# Edits to a minibinder against an HxlR family regulator

The target was an HxlR family transcriptional regulator from Paenibacillaceae.

Target sequence: MIMNANNYIPKEPVTIECNIEKTLDVIGGKWAFLVIRELFCGTRRFGELQRLIPAVSPRALTTTLRHLEEKGVLERHVFPTVPVTVEYTLTPKGEDLHHILKQMKLWAAKWT

Starting binder sequence: SVSMKLKERLRSYIREKVSNYMDYDTMEERAKENGIEVDEEDEDENGDDKPLFDAIIDKAAENAEDEDDEESVREAIDKILLQ

Structure prediction before any mutation:
Amino acid sequence: MIMNANNYIPKEPVTIECNIEKTLDVIGGKWAFLVIRELFCGTRRFGELQRLIPAVSPRALTTTLRHLEEKGVLERHVFPTVPVTVEYTLTPKGEDLHHILKQMKLWAAKWT
Amino acid sequence: SVSMKLKERLRSYIREKVSNYMDYDTMEERAKENGIEVDEEDEDENGDDKPLFDAIIDKAAENAEDEDDEESVREAIDKILLQ
């Protein structure tokens, strides 16, 4: 960033990160919000997410799910069934993103 | 060593197990528990897990009663992934 007349220096940041940047750290990835969208409809297995998001590669989906789990947006549940079953479910933190999803859909409907 | 046609059918079998039941992290964990090592740099650039599938198939073929018999190798794969 080229400094000019102090226009790019935050005056007084309250924290290390601003609240919008914190949100983008969670949902700013290419696939993150699409995964969250599909989990609003209920618990999903990995293959179900692949079918619901056909453009995502297995590696990109894996990376996205790890990230969302690390951020507390979803939980990964491993069940000791035969065969072993793994499911992904939104946390209350993840469910709270519904309001953001709604506004993104309204914006897209109006402007695209 | 497993024929190319048989190996492709076995890859499809493993992919179906991941799609229906588990995820790639669980499959990798099971593979490691069974002495299978997969270098992450060996993964397909398109995100295809062919190197991991092939490593599992190769180990299963070593354990199979008949390495040229698809059912025999599938049973060995199941012991790796489901046990």

All structures and outcomes here were computed, and none was confirmed by experiment.

1. Following S19->Q, the binder was predicted to bind about as tightly as the starting design, which remained the baseline. In the binder's first helix, S19 had made a backbone-to-backbone hydrogen bond with target G47. Glutamine kept that bond, lay against the same glycine and hydrogen-bonded to target Q50. The cost of holding a flexible side chain still may have offset these added contacts.

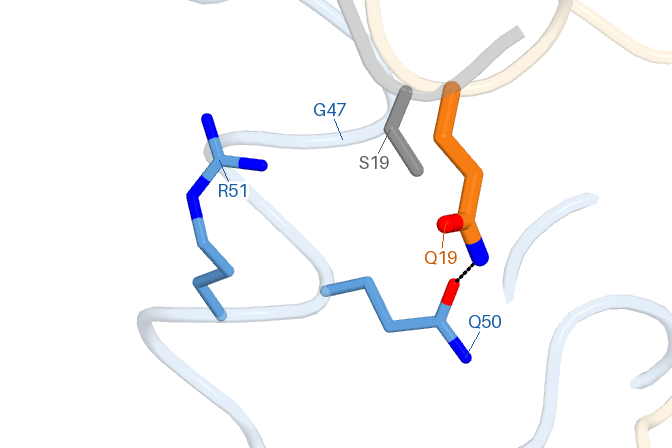
S19->Q, with the old side chain in gray, the new one in orange, and target G47, Q50 and R51 in blue. Each close-up shows one of several predicted models, with close polar atoms joined by dashes; the description keeps to bonds found in a majority of the models.

2. With N20->Q, the binder appeared in the prediction to bind far more tightly, and this variant became the baseline. Both residues hydrogen-bonded to target R45 through their backbone, while neighboring binder S19 gained a hydrogen bond to target Q50. Glutamine suits a helix better than asparagine and may have steadied this part of the first helix, but the contacts alone hardly explained so large a gain.

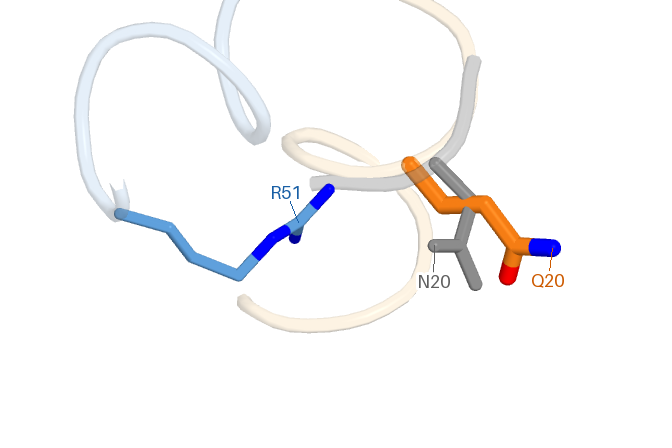
N20->Q, shown with target R51.

3. The binder next received Y21->H/D25->Y/R30->L. The outcome was a large decline in predicted binding, and the edits were dropped. H21 kept the tyrosine's packing against target P83 and its backbone bond with target V86. In the second helix, Y25 rested against target R66 and R76 but gave up the salt bridge to R66, and L30 only grazed target V84. The hydrogen bonds from binder S19 to target Q50 and from binder Q20 to target R45 disappeared, as did the packing of binder D23 against target V86. No single edit could be blamed.

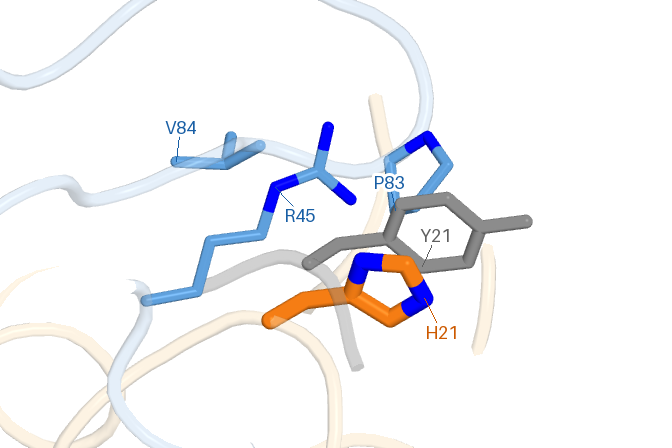
Y21->H, shown with target R45, P83 and V84.

4. The Y24->P variant showed poorer predicted binding than the baseline and was set aside. At the start of the binder's second helix, Y24 had lain against target F46 and P58, whereas the smaller proline reached only F46. Leaving the nonpolar ring of P58 uncovered was a plausible cause.

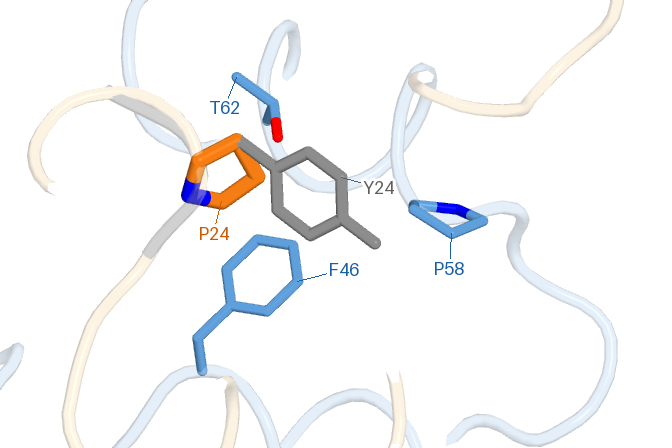
Y24->P, shown with target F46, P58 and T62.

5. The M22->I variant looked like a better binder than the baseline in the prediction and was carried forward. In the loop after the first helix, methionine had only skimmed target F46, V84 and V86. Isoleucine settled against both valines, and binder L82, in the fourth helix, gained a backbone hydrogen bond with V84. A compact, branched hydrophobe probably fitted this surface better than a flexible one.

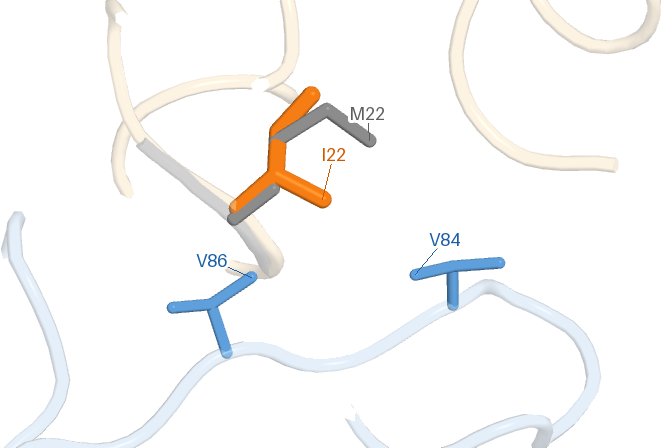
M22->I, shown with target V84 and V86.

6. Following D25->E, the binder was expected to bind about as tightly as the baseline, so D25 stayed. Glutamate preserved the salt bridge from the second helix to target R66 and added packing against target R76. Either acid could reach R66, and the extra length seemed to offer little.

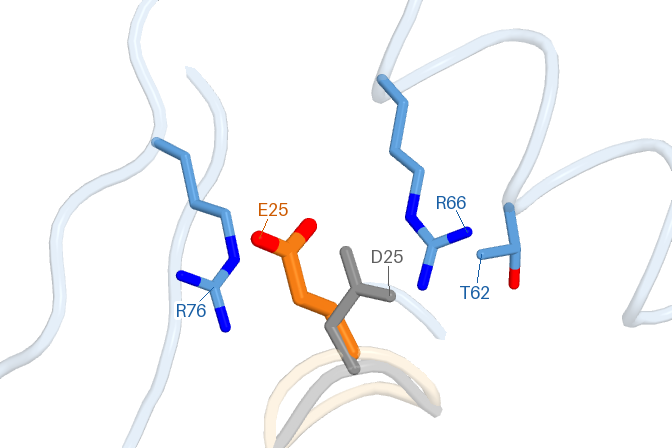
D25->E, shown with target T62, R66 and R76.

7. With I22->Q/E40->Q/E45->Q, the modelled binder appeared to bind far less tightly, and the baseline stood. Q22 no longer sat snugly against target V84 and V86. Binder L82 lost its backbone bond with V84 and binder S19 its bond to target Q50, although binder D23 gained packing against target Y88. Binder loop positions 40 and 45 had made no lasting contact, and afterward only Q40 brushed the target, at R59. A polar amide facing the valines was the likeliest problem, but its effect could not be separated from the loss of negative charge.

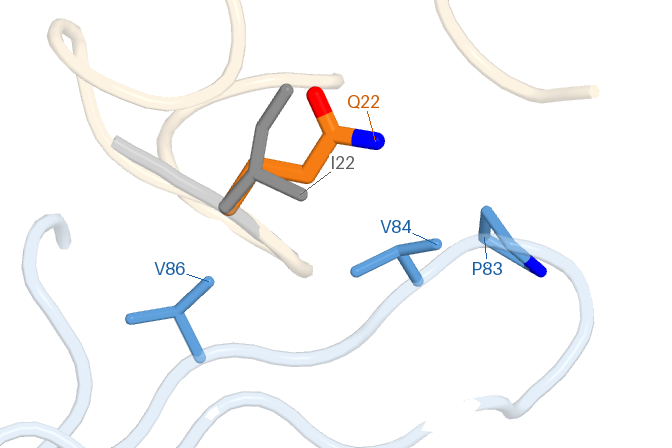
I22->Q, shown with target P83, V84 and V86.

8. This step introduced S19->F/R30->Q/F53->I. Computed binding declined sharply, and none of the edits was kept. F19 retained the backbone bond with target G47 and leaned on target F46, but could not hydrogen-bond to target Q50. Binder position 30 lost its faint contact with target V84, and position 53, in the third helix, had no stable target contact in either form. Binder D23 and D49 gained some packing, but binder I22 came away from target V86, binder Y24 left target P58, and binder L82 lost its backbone bond. Such scattered changes suggested a shift in the binder's fold or seating, to which any of the edits might have contributed.

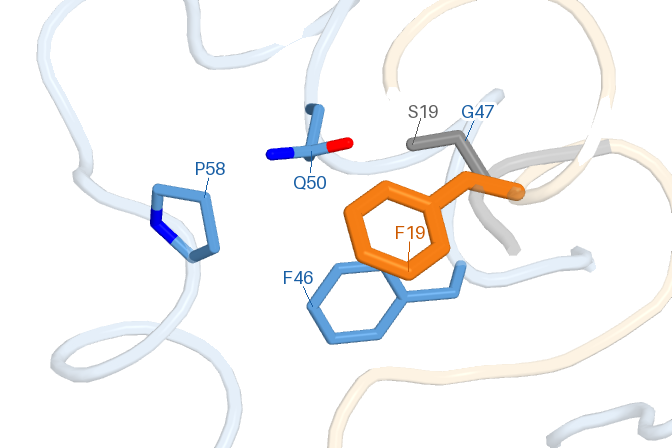
S19->F, shown with target F46, G47, Q50 and P58.

9. The Y21->D variant showed much poorer predicted binding than the baseline and was discarded. At the end of the first helix, aspartate kept the backbone bond with target V86 and formed a salt bridge with target R45, but the packing against target P83 was gone. Aromatic rings stack well on proline, and a charge pair competing with water was probably a poor substitute.

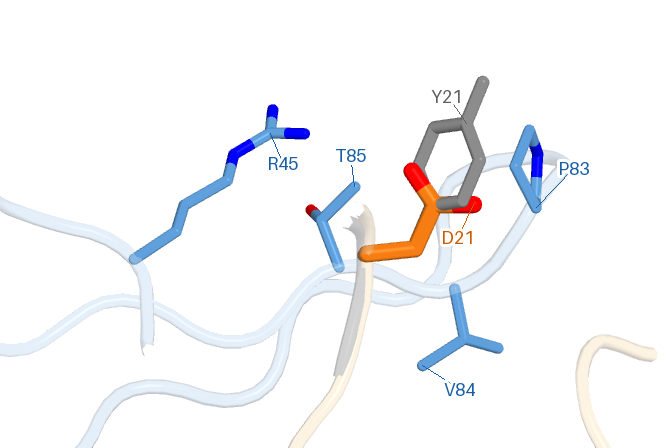
Y21->D, shown with target R45, P83, V84 and T85.

10. The Y24->P/D25->H/D49->Y variant looked, as modelled, like a better binder and became the baseline. P24 packed against target F46 and T62, while H25 traded the salt bridge with target R66 for packing and a hydrogen bond with target R76. In the binder's long loop, where D49 had made no lasting contact, Y49 lay against target P58 and R59 and hydrogen-bonded to T62. Binder G47 gained a backbone bond with R59, while binder S19 lost its bond to target Q50. Proline alone had been unfavorable in step 4, so Y49 may have compensated by covering P58, though the gain could be assigned only to the combination.

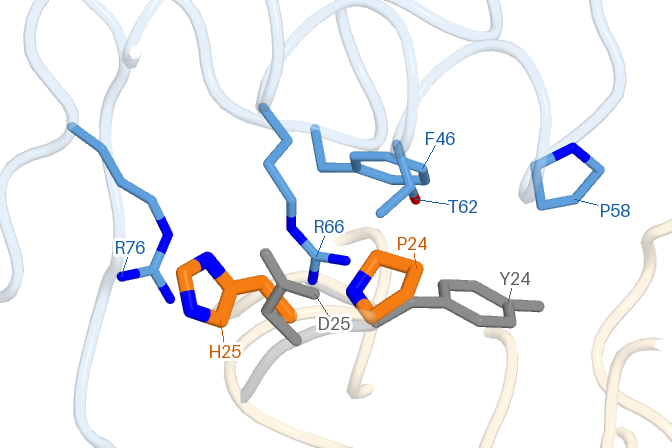
Y24->P/D25->H, shown with target F46, P58, T62, R66 and R76.

11. Following D48->F, the binder was predicted to bind less tightly than the baseline, so D48 was retained. Phenylalanine packed against target P58, which the aspartate had only brushed. However, binder D44 lost its salt bridge with target R59, binder G47 lost its backbone bond to that arginine, and binder P24 parted from target T62. Accommodating the ring may have pulled the loop out of position.

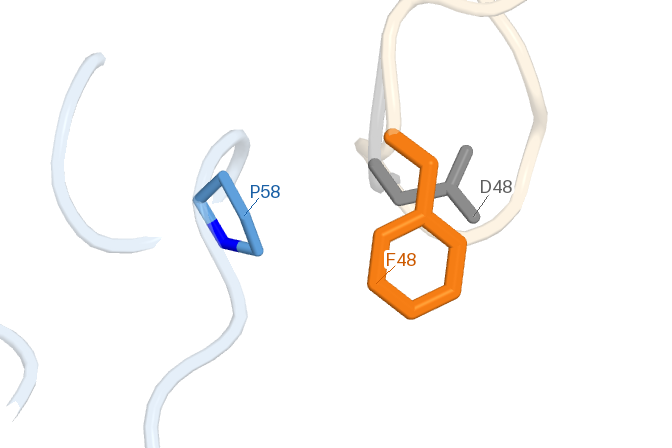
D48->F, shown with target P58.

12. With Q20->K, the binder appeared in the prediction to bind just as tightly, and the baseline kept Q20. The hydrogen bond to target R45 persisted, as it came from the binder's backbone. Lysine and glutamine both favor helices more than asparagine does, which fitted the explanation suggested in step 2.

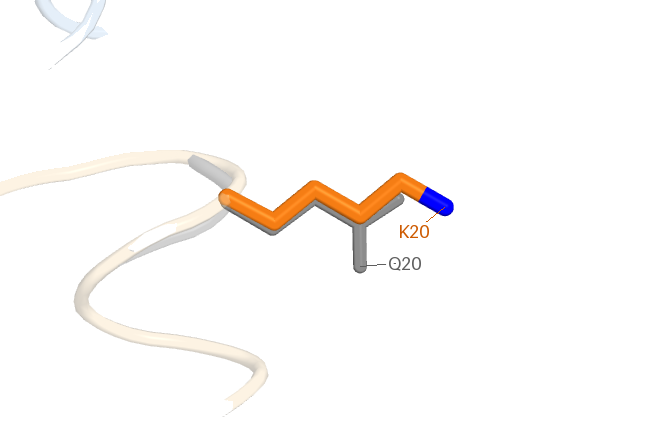
Q20->K, with no target residue near enough to be drawn.

13. The next edit was Y49->Q. The outcome for predicted binding was a decline, and Y49 stayed. Glutamine held none of the tyrosine's contacts with target P58, R59 and T62. Binder P24 also lost its packing against T62, and binder E28 and D44 lost their salt bridges with target R66 and R59, respectively. This single edit supported the idea that the tyrosine anchored the loop and helped its surroundings stay engaged.

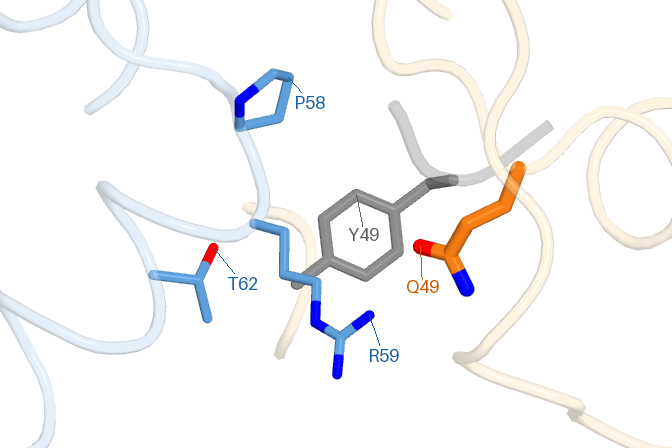
Y49->Q, shown with target P58, R59 and T62.

14. The Y21->F variant showed essentially unchanged computed binding and was not adopted. Like tyrosine, phenylalanine rested on target P83 and T85 and made the backbone bond with target V86. Together with step 9, this suggested that the ring mattered and the hydroxyl was dispensable.

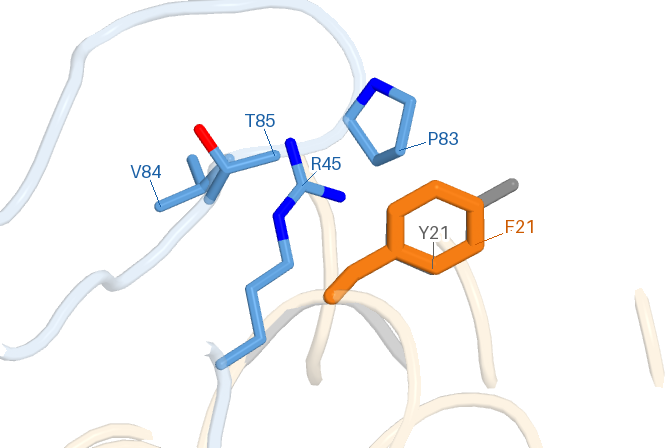
Y21->F, shown with target R45, P83, V84 and T85.

15. The N46->S variant looked like neither a better nor a worse binder in the prediction, so the baseline held. Both of these small polar residues made only glancing contact with target S57, suggesting that this loop side chain contributed little.

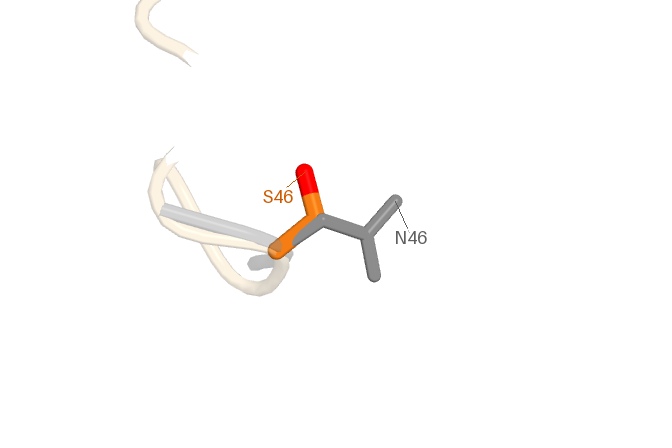
N46->S, with no target residue near enough to be drawn.

16. Following D48->T, the binder was expected to bind about as tightly as the baseline, and the edit was not kept. Threonine, like aspartate, scarcely met target P58. The charge at this loop position thus seemed unnecessary, pointing to the bulky ring as the trouble in step 11.

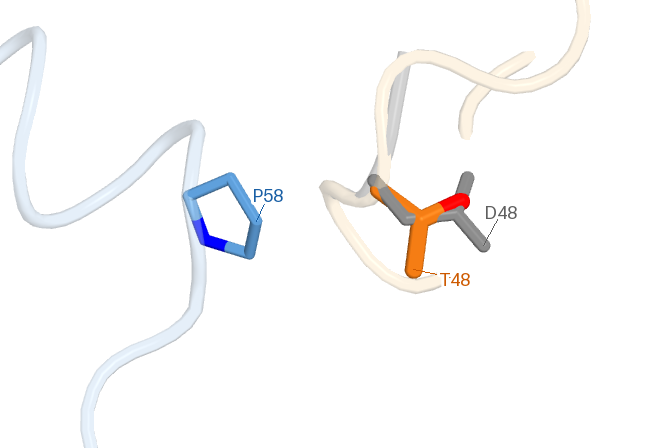
D48->T, shown with target P58.

The best design overall came from step 10. It carried N20->Q/M22->I/Y24->P/D25->H/D49->Y, had a confidently modelled interface, and was predicted to bind far better than the starting design.

Final binder sequence: SVSMKLKERLRSYIREKVSQYIDPHTMEERAKENGIEVDEEDEDENGDYKPLFDAIIDKAAENAEDEDDEESVREAIDKILLQ

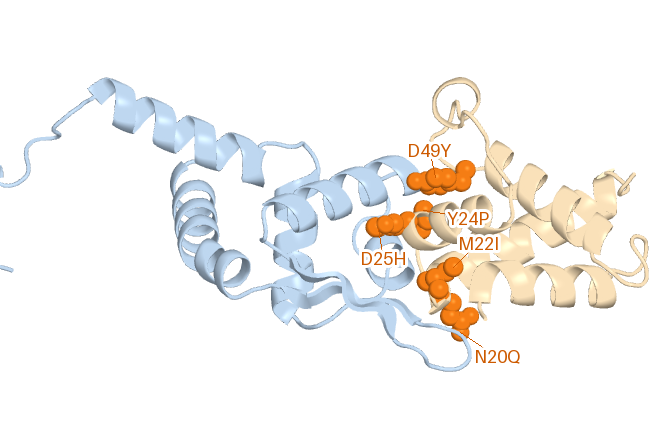
The whole final complex, with the target in pale blue, the binder in pale orange, and side chains that differ from the start as orange spheres.

The predictions favored an interface built around binder residues 19 to 26. They preferred a helix-friendly glutamine or lysine at 20, an aromatic ring at 21 against target P83 and T85, and a branched hydrophobe at 22 against target V84 and V86. Serine or glutamine served at 19. Binder D23, T26 and L82 were never edited, but D23 paired with target R76 and Y88, T26 bonded to R76, and L82 engaged target P83 and V84.

Around target P58, R59 and T62, the predictions favored tyrosine at binder position 49, accompanied by P24 and H25, with binder acids D44 and E28 meeting target R59 and R66. They disfavored aspartate at binder position 21, a bulky ring at 48, glutamine at 49, proline at 24 on its own, and probably a polar residue at 22. An added contact was generally not worth the loss of existing packing or backbone hydrogen bonds.